Side-chain changes in a minibinder against LpxI

The starting design is a 90-residue minibinder that rests two helices against bacterial UDP-2,3-diacylglucosamine diphosphatase LpxI, an enzyme of lipid A biosynthesis. All structures and binding effects here are model predictions, and experiments might show otherwise.

Target sequence: MSLNQDCIGMIAGGGQFPLLFIEAAHQAGRKVFVVAHRSETDERVAQAADQVCWVKLGQLGKIIRFFKQSGVFEAVFLGTITKTQIFRDVLPDLKGLSLWNKIDIRQDDAILRAVAEALEQANIKVLESTLYLEHLLFPKGVLTRKKPTKNQRQDIEFGWRNARAIGSLDIGQCVVVRDCAVMAVEAIDGTDATILRGGRLASEQAVVVKVRKPNQDFRFDLPATGIGTIEAIRETKGSVLAVEAGQSLLFDRQEMIAAADTAKIVVVGIEERQDGTLDF

Starting design: GLEELKARLAELKARRLKYFMAAEAEAIKQVGKVVAAYARSGGKITPREFGSDVPYTIMFQFIQASIPTMDIDDEIEALRERIRELERGQ

Predicted structure:
């Protein structure tokens, strides 16, 4: 099989990222050969693809065959795939296999790492999902017309230290603060629920700080920020969204900034310098 | 006939299972190595990393077994469809 340098493979789940990737890859002059999953992947993704292979989740042999026959030697993972569908829909009842019955499928990153390793052993390199999407990464600096006030800057710095500490304990990556007091800490409930909970406790003027996940693997985990995050902050009369730059996608940037400006919410991308100070 | 198709399906499933039985045996060996490395790490491997490495190791072996079984899986799917068609016609 000859290598096809015009092509890139995509193992697609649900959500909007697969379609965005296809559009960006086409603009870069690459064809996209998609492995689509019947219960996860939107039909529009399959229609946009240059070639498509429909699989049941976990049919790695079929995925490898498709890519190899197509000359694909590079692939990305994009979109959401539920952990239970990778396992239980493909492998038959293996009651004689006690280890299978004891696998804790709550560890989705372990499953995806194992799939990626198997692809790499088959000479299919798994690339970061930011490929062709780098222009959508959350930028450094103030994105809104309003800049942070001195008090908001203090809350950002306080929230940053707390978010880093919580991340180091593998609890979460987002905190909600007001007047240098923690209102909420992200745990199992995720970012939007944390914003709502903490914003309600703050009553107004909450500052939301979200930092990189310490174990973030951009091959699989590509978080996003968009207008929904602004709506959650507006609902609770919050005042600031501060996000670590370069660590998440920023969807609908123009619309998100316009919504933030209308609601008088400051949006800022932050870099941490080597000495630990914040640049924004 | 229908009975012949069902017998072939059972034979293919048995062949497929042998691959996964071998994968389980290899997974047990590899998990033993992961446990030993964790025990020797002196804290370099965190409890969270260990908790991720065990299911990764197990899943990798089962995923590896799914590669040589892919033609068997294709044949099983085809036989199931043929059997369903014959059963609808009855």
């Amino acid at each position: 099989m000859s290598l096809n340098q015009d092509c890139i493979g995509m193992i697609a789940g649900g959500g909007q990222f697969p379609l965005l990737f296809i559009e960006a890859a086409h603009q870069a002059g690459r064809k996209v050969f998609v492995v689509a999953h019947r219960s996860e992947t939107d039909e529009r993704v399959a229609q946009a693809a240059d070639q498509v292979c429909w699989v049941k989740l976990g049919q790695l042999g079929k995925i490898i065959r498709f890519f190899k026959q197509s000359g694909v030697f590079e692939a990305v993972f994009l979109g959401t795939i539920t952990k239970t569908q990778i396992f239980r829909d493909v492998l038959p009842d293996l009651k004689g296999l006690s280890l299978w019955n004891k696998i804790d499928i709550r560890q989705d990153d372990a499953i995806l790492r194992a799939v990626a390793e198997a692809l790499e052993q088959a000479n299919i390199k798994v690339l970061e999902s930011t490929l062709y999407l780098e222009h959508l990464l959350f930028p450094k600096g103030v994105l809104t017309r309003k800049k942070p006030t001195k008090n908001q800057r203090q809350d950002i710095e306080f929230g940053w230290r707390n978010a880093r500490a919580i991340g180091s304990l593998d609890i979460g990556q987002c905190v909600v603060v007001r007047d240098c007091a923690v209102m909420a800490v992200e745990a199992i409930d995720g970012t939007d629920a944390t914003i709502l909970r903490g914003g309600r406790l703050a009553s107004e003027q909450a500052v939301v700080v979200k930092v990189r996940k310490p174990n973030q693997d951009f091959r699989f985990d590509l978080p996003a920020t968009g207008i929904g995050t602004i709506e959650a902050i507006r609902e609770t009369k919050g005042s600031v969204l501060a996000v670590e730059a370069g660590q998440s996608l920023l969807f609908d940037r123009q619309e998100m900034i316009a919504a933030a400006d209308t609601a008088k919410i400051v949006v800022v991308g932050i870099e941490e310098r080597q000495d630990g100070t914040l640049d924004f | 006939g229908l009975e012949e198709l069902k017998a072939r399906l059972a034979e293919l499933k048995a062949r497929r299972l042998k691959y996964f039985m071998a994968a389980e045996a290899e997974a047990i060996k590899q998990v033993g190595k992961v446990v030993a490395a964790y025990a020797r790490s002196g804290g370099k491997i965190t409890p969270r990393e260990f908790g991720s490495d065990v299911p990764y190791t197990i899943m990798f072996q089962f995923i590896q077994a799914s590669i040589p079984t892919m033609d068997i899986d294709d044949e099983i799917e085809a036989l199931r469809e043929r059997i369903r068609e014959l059963e609808r016609g009855q």

Helix 2 of the binder supplies most of the interface. Its Ile58, Met59, Phe62, Ile63 and Ile67 cover a hydrophobic target surface that includes Leu60, Phe87, Trp100, Ile103 and Val115. On either side, binder Asp53 pairs with target Arg113, and binder Asp71 and Asp74 pair with target Arg65. Helix 1 lies along the target segment from Leu91 to Leu99. Each variant is made from, and compared with, the best design so far, called the template.

1. I63L changes a helix 2 isoleucine that rests against target Leu60, Ala114 and Val115. Predicted affinity rises, and the variant becomes the template. Leucine keeps those neighbours and adds target Gly58 and Phe87. Branching one carbon farther from the backbone probably suits this hydrophobic hollow, and leucine also generally favours helices.

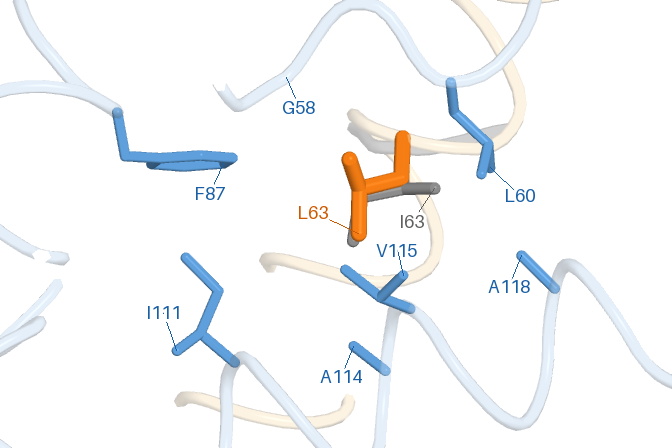
I63L near target Leu60, Phe87, Ala114 and Val115, with the old side chain gray, the new one orange and target residues blue. The close-ups each come from a single predicted structure, whose polar contacts are dashed; the text goes by what most predictions agree on, which may be fewer bonds.

2. E24R reverses the charge of a helix 1 glutamate that contacts target Leu97 and Leu99 and hydrogen-bonds to the backbone of Ser98 and Leu99. The variant ranks lower and is dropped. Arginine finds no stable partner, the binder shifts, and its Phe20 loses target Leu91 and Leu94. The likely cause is that arginine cannot accept hydrogen bonds from backbone amides as a carboxylate can.

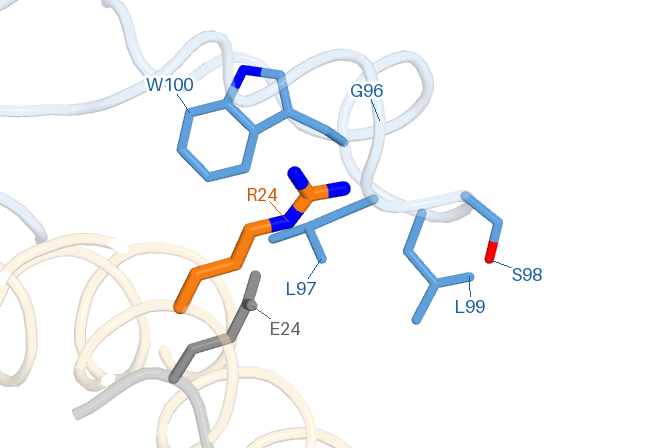
E24R beside target Leu97, Ser98 and Leu99.

3. I28V shortens a helix 1 side chain that only grazes target Leu99. Predicted affinity is essentially unchanged, and the template stays. Valine makes the same marginal contact, so the missing methyl group seems to contribute little.

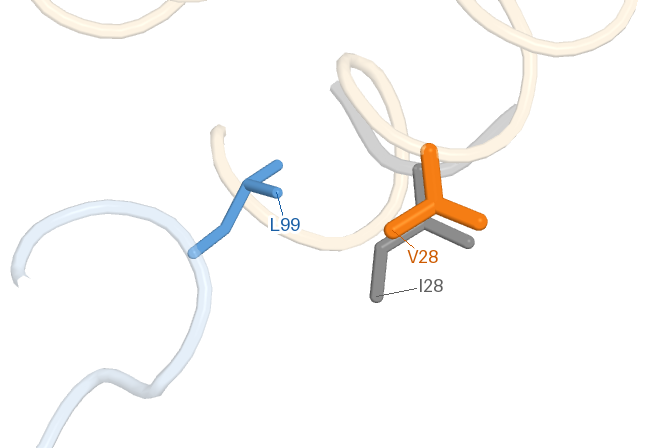
I28V next to target Leu99.

4. F20V+I58V shrinks two hydrophobic binder residues: Phe20 on helix 1, which meets target Leu91 and Leu94, and Ile58 on helix 2, which meets target Leu99 and Ile103. The modelled interface deteriorates sharply, and neither swap is kept. The binder can no longer be placed reliably. Valines may be too short to cover this nonpolar patch, though the two effects cannot be separated.

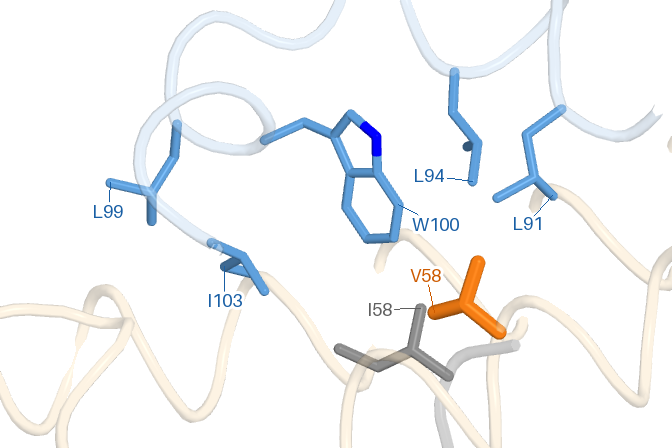
I58V with target Leu94, Leu99, Trp100 and Ile103.

5. I28L+D71Q alters the light contact with target Leu99 and neutralises a helix 2 aspartate paired with target Arg65. This variant ranks far worse and is discarded. No dependable binding arrangement emerges. Since position 28 tolerates valine, the lost salt bridge is the likelier cause, but leucine may contribute.

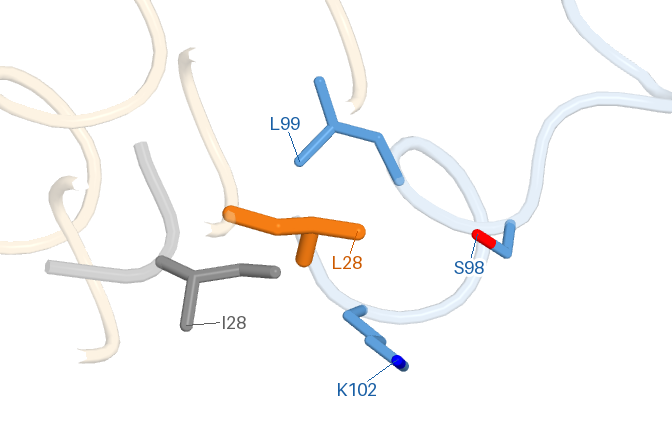
I28L near target Ser98, Leu99 and Lys102.

6. G51P+D53H replaces two helix 2 residues, a glycine that skirts target Gln107 and the aspartate paired with target Arg113. Predicted affinity falls steeply, so the template stands. The binder's position becomes uncertain. Proline could distort the helix, and a mostly neutral histidine would be a poor partner for arginine; either might explain the result.

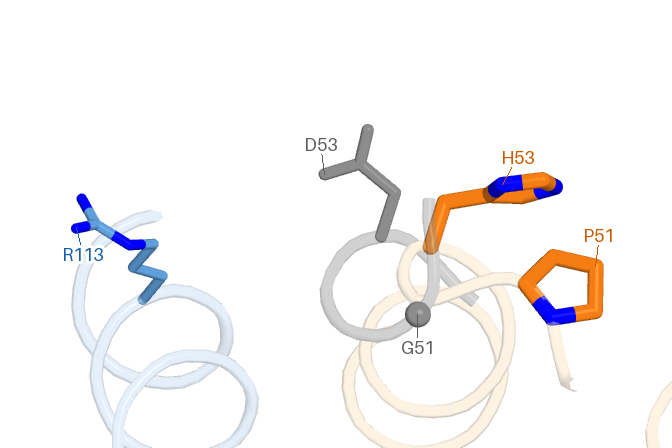
G51P+D53H with target Arg113.

7. L17A+L63F trims a helix 1 leucine in faint contact with target Leu94 and enlarges the leucine seated among target Leu60, Phe87, Ala114 and Val115. The pair is predicted to weaken binding and is set aside. With no trustworthy placement, contacts offer no explanation. The ring may crowd the hollow, although L17A could also matter.

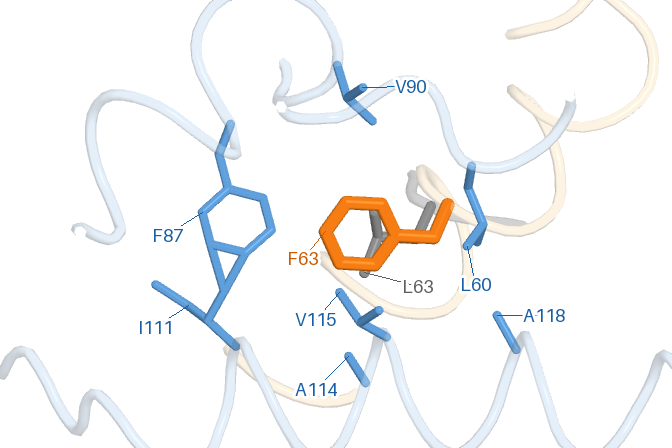
L63F among target Leu60, Phe87, Ala114 and Val115.

8. I28E+G51A changes two peripheral binder residues, which brush target Leu99 and Gln107 respectively. The variant ranks higher, and both swaps enter the template. Glu28 remains marginal and Ala51 has no steady target partner, while binder Asp74 gains a salt bridge to target Lys62. Local contacts explain little. Alanine may steady helix 2, or glutamate may suit an exposed edge.

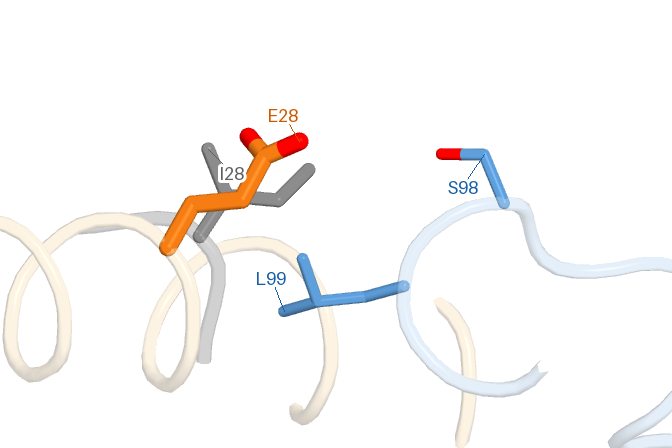
I28E beside target Ser98 and Leu99.

9. F20L+Y56F shrinks binder Phe20, now against target Val90 and Leu94, and removes the hydroxyl from Tyr56 on helix 2, which lies along target Ala110, Arg113, Ala114 and Glu117. A large fall in predicted affinity rules the pair out. Leu20 retains only target Leu94, and Phe56 loses target Ala110. Both variants lacking Phe20 fare very poorly, suggesting that its ring matters, though neither isolates it.

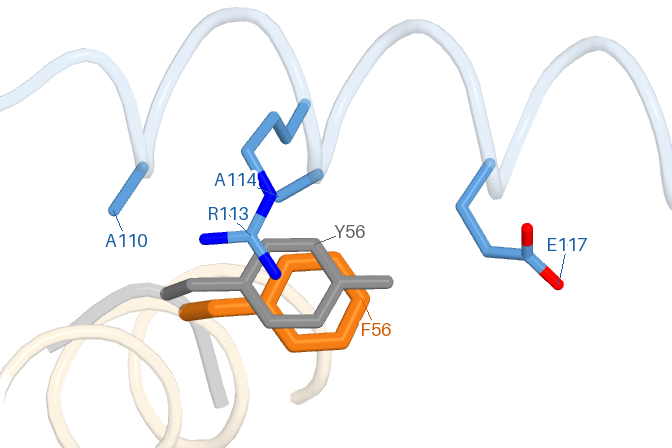
Y56F against target Ala110, Arg113, Ala114 and Glu117.

10. L63I+M70E restores isoleucine where leucine now meets target Phe87, Ala114 and Val115, and replaces a helix 2 methionine lying against target Gly61, Lys62 and Arg65. The modelled interface deteriorates, and the template is retained. Ile63 loses target Val115. Glu70 hydrogen-bonds to the target backbone at Gly61 and Lys62 and pairs with Arg65, but binder Asp71 loses its own bridge to that arginine. Trading one salt bridge for another probably cannot offset poorer packing.

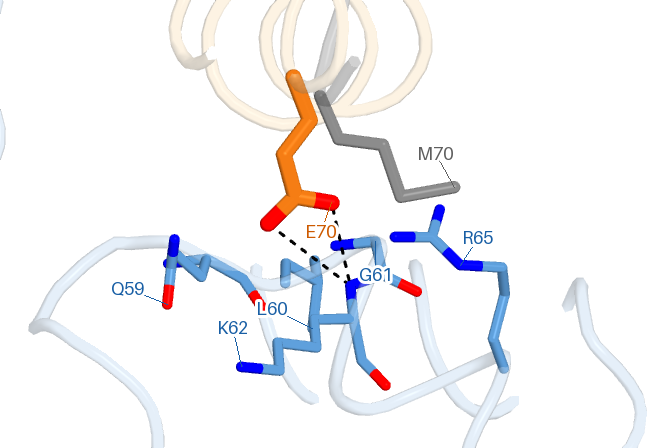
M70E near target Gln59, Gly61, Lys62 and Arg65.

11. S52K+L63Y replaces a helix 2 serine hydrogen-bonded to target Arg113, along with the leucine in the hydrophobic hollow. The variant ranks much lower and is not kept. Lys52 forms salt bridges with target Asp109 and Asp170, and Tyr63 adds target Ile111, so extra contacts do not ensure improvement. Burying a bulky ring with a polar hydroxyl may be costly, as may losing the serine's hydrogen bond.

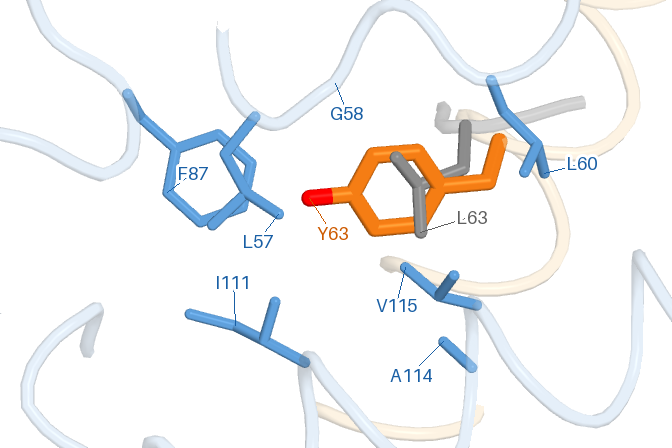
L63Y among target Leu60, Phe87, Ile111, Ala114 and Val115.

12. E28I+L63I returns two binder positions to isoleucine, one at the fringe of target Leu99 and one against target Phe87, Ala114 and Val115. Predicted affinity falls, so Glu28 and Leu63 stay. Both isoleucines keep the same partners, although binder Arg48 loses its packing against target Asp170. The result fits the preference for leucine in variant 1, without excluding an effect at position 28.

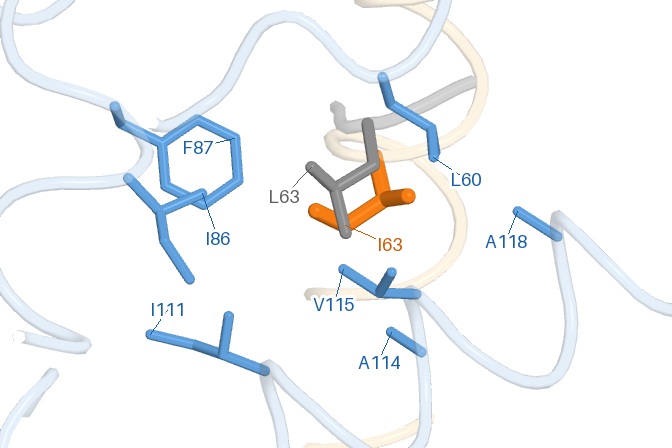
L63I surrounded by target Leu60, Phe87, Ala114 and Val115.

13. K13Y+Y56Q replaces a helix 1 lysine that just reaches target Asp93 and the tyrosine spanning target Ala110 to Glu117. The ranking hardly moves, and the template is unchanged. Tyr13 settles against target Asp93, and Gln56 hydrogen-bonds to target Arg113 and Glu117, while binder Asp53 loses its salt bridge. Gains and losses may cancel, and in this pairing position 56 does not seem to need a ring.

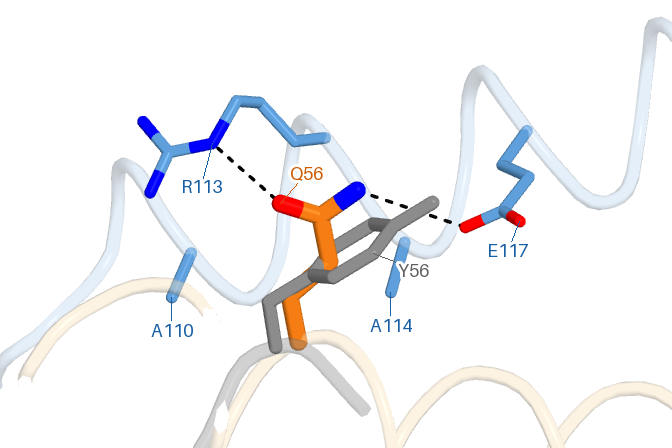
Y56Q alongside target Ala110, Arg113, Ala114 and Glu117.

14. D53E+P55T+M70T changes three helix 2 residues: the aspartate paired with target Arg113, a proline on target Ala110, and the methionine across target Gly61, Lys62 and Arg65. Together they are predicted to strengthen binding, and all are carried forward. Glu53 keeps the salt bridge, Thr55 adds target Gln107, and Thr70 contacts only target Gly61. Nearby, binder Met59 trades target Ala110 for Trp100 and Ala114. Removing proline may let the helix settle more favourably, but no single swap can be credited.

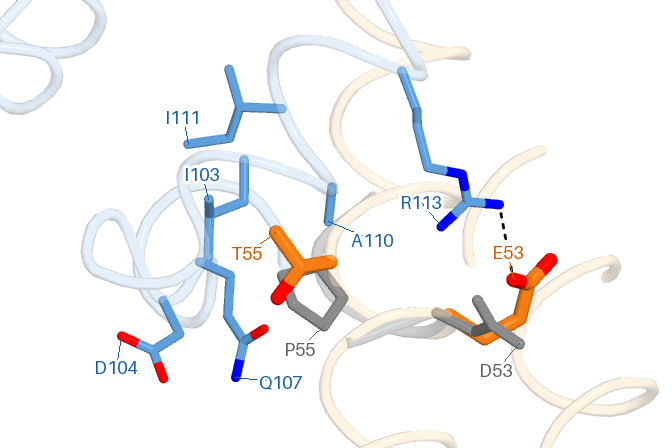
D53E+P55T near target Gln107, Ala110 and Arg113.

15. Q64S shortens a helix 2 glutamine that lightly meets target Ala118 and Gln121. The variant ranks about level with the template, which is kept. Serine retains only a faint contact with target Ala118, suggesting that this position contributes little.

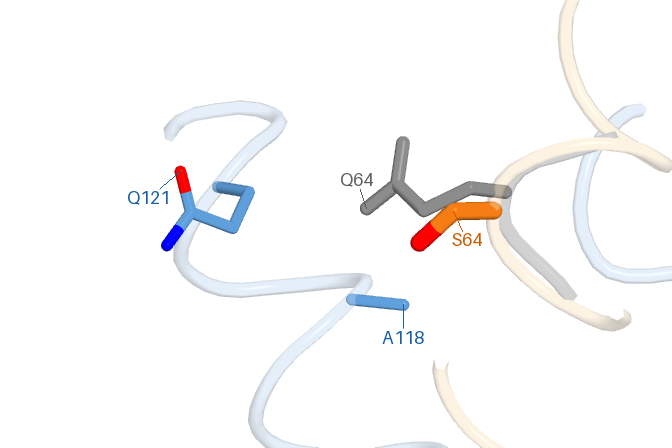
Q64S beside target Ala118 and Gln121.

The best design is variant 14, which carries I28E+G51A+D53E+P55T+I63L+M70T. It ranks far better than the starting design, and its interface is predicted with confidence.

Final design: GLEELKARLAELKARRLKYFMAAEAEAEKQVGKVVAAYARSGGKITPREFASEVTYTIMFQFLQASIPTTDIDDEIEALRERIRELERGQ

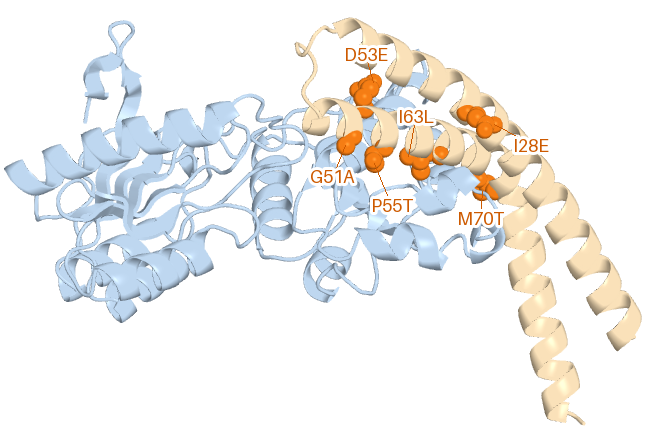
The final complex, with the target pale blue, the binder pale orange and side chains that differ from the start as orange spheres.

Against this site, the predictions favour a hydrophobic helix face bordered by polar anchors. Binder Ile58, Met59, Phe62, Leu63 and Ile67 form the core, and leucine is preferred to isoleucine at position 63. On helix 1, the favoured residues are a large aromatic at position 20, against target Leu94, and glutamate at 24, facing the backbone of target Ser98 and Leu99. Acidic binder residues at 53, 71 and 74 complement target Arg113 and Arg65, while binder Arg48 pairs with target Asp170. Position 56 appears to suit a side chain that both packs and offers a polar tip, whereas 28 and 64 tolerate shorter residues. The predictions argue directly against arginine at 24. From combined swaps, and therefore less surely, they also discourage aromatic rings at 63, smaller residues at 20, proline at 51, and loss of negative charge at 53 or 71.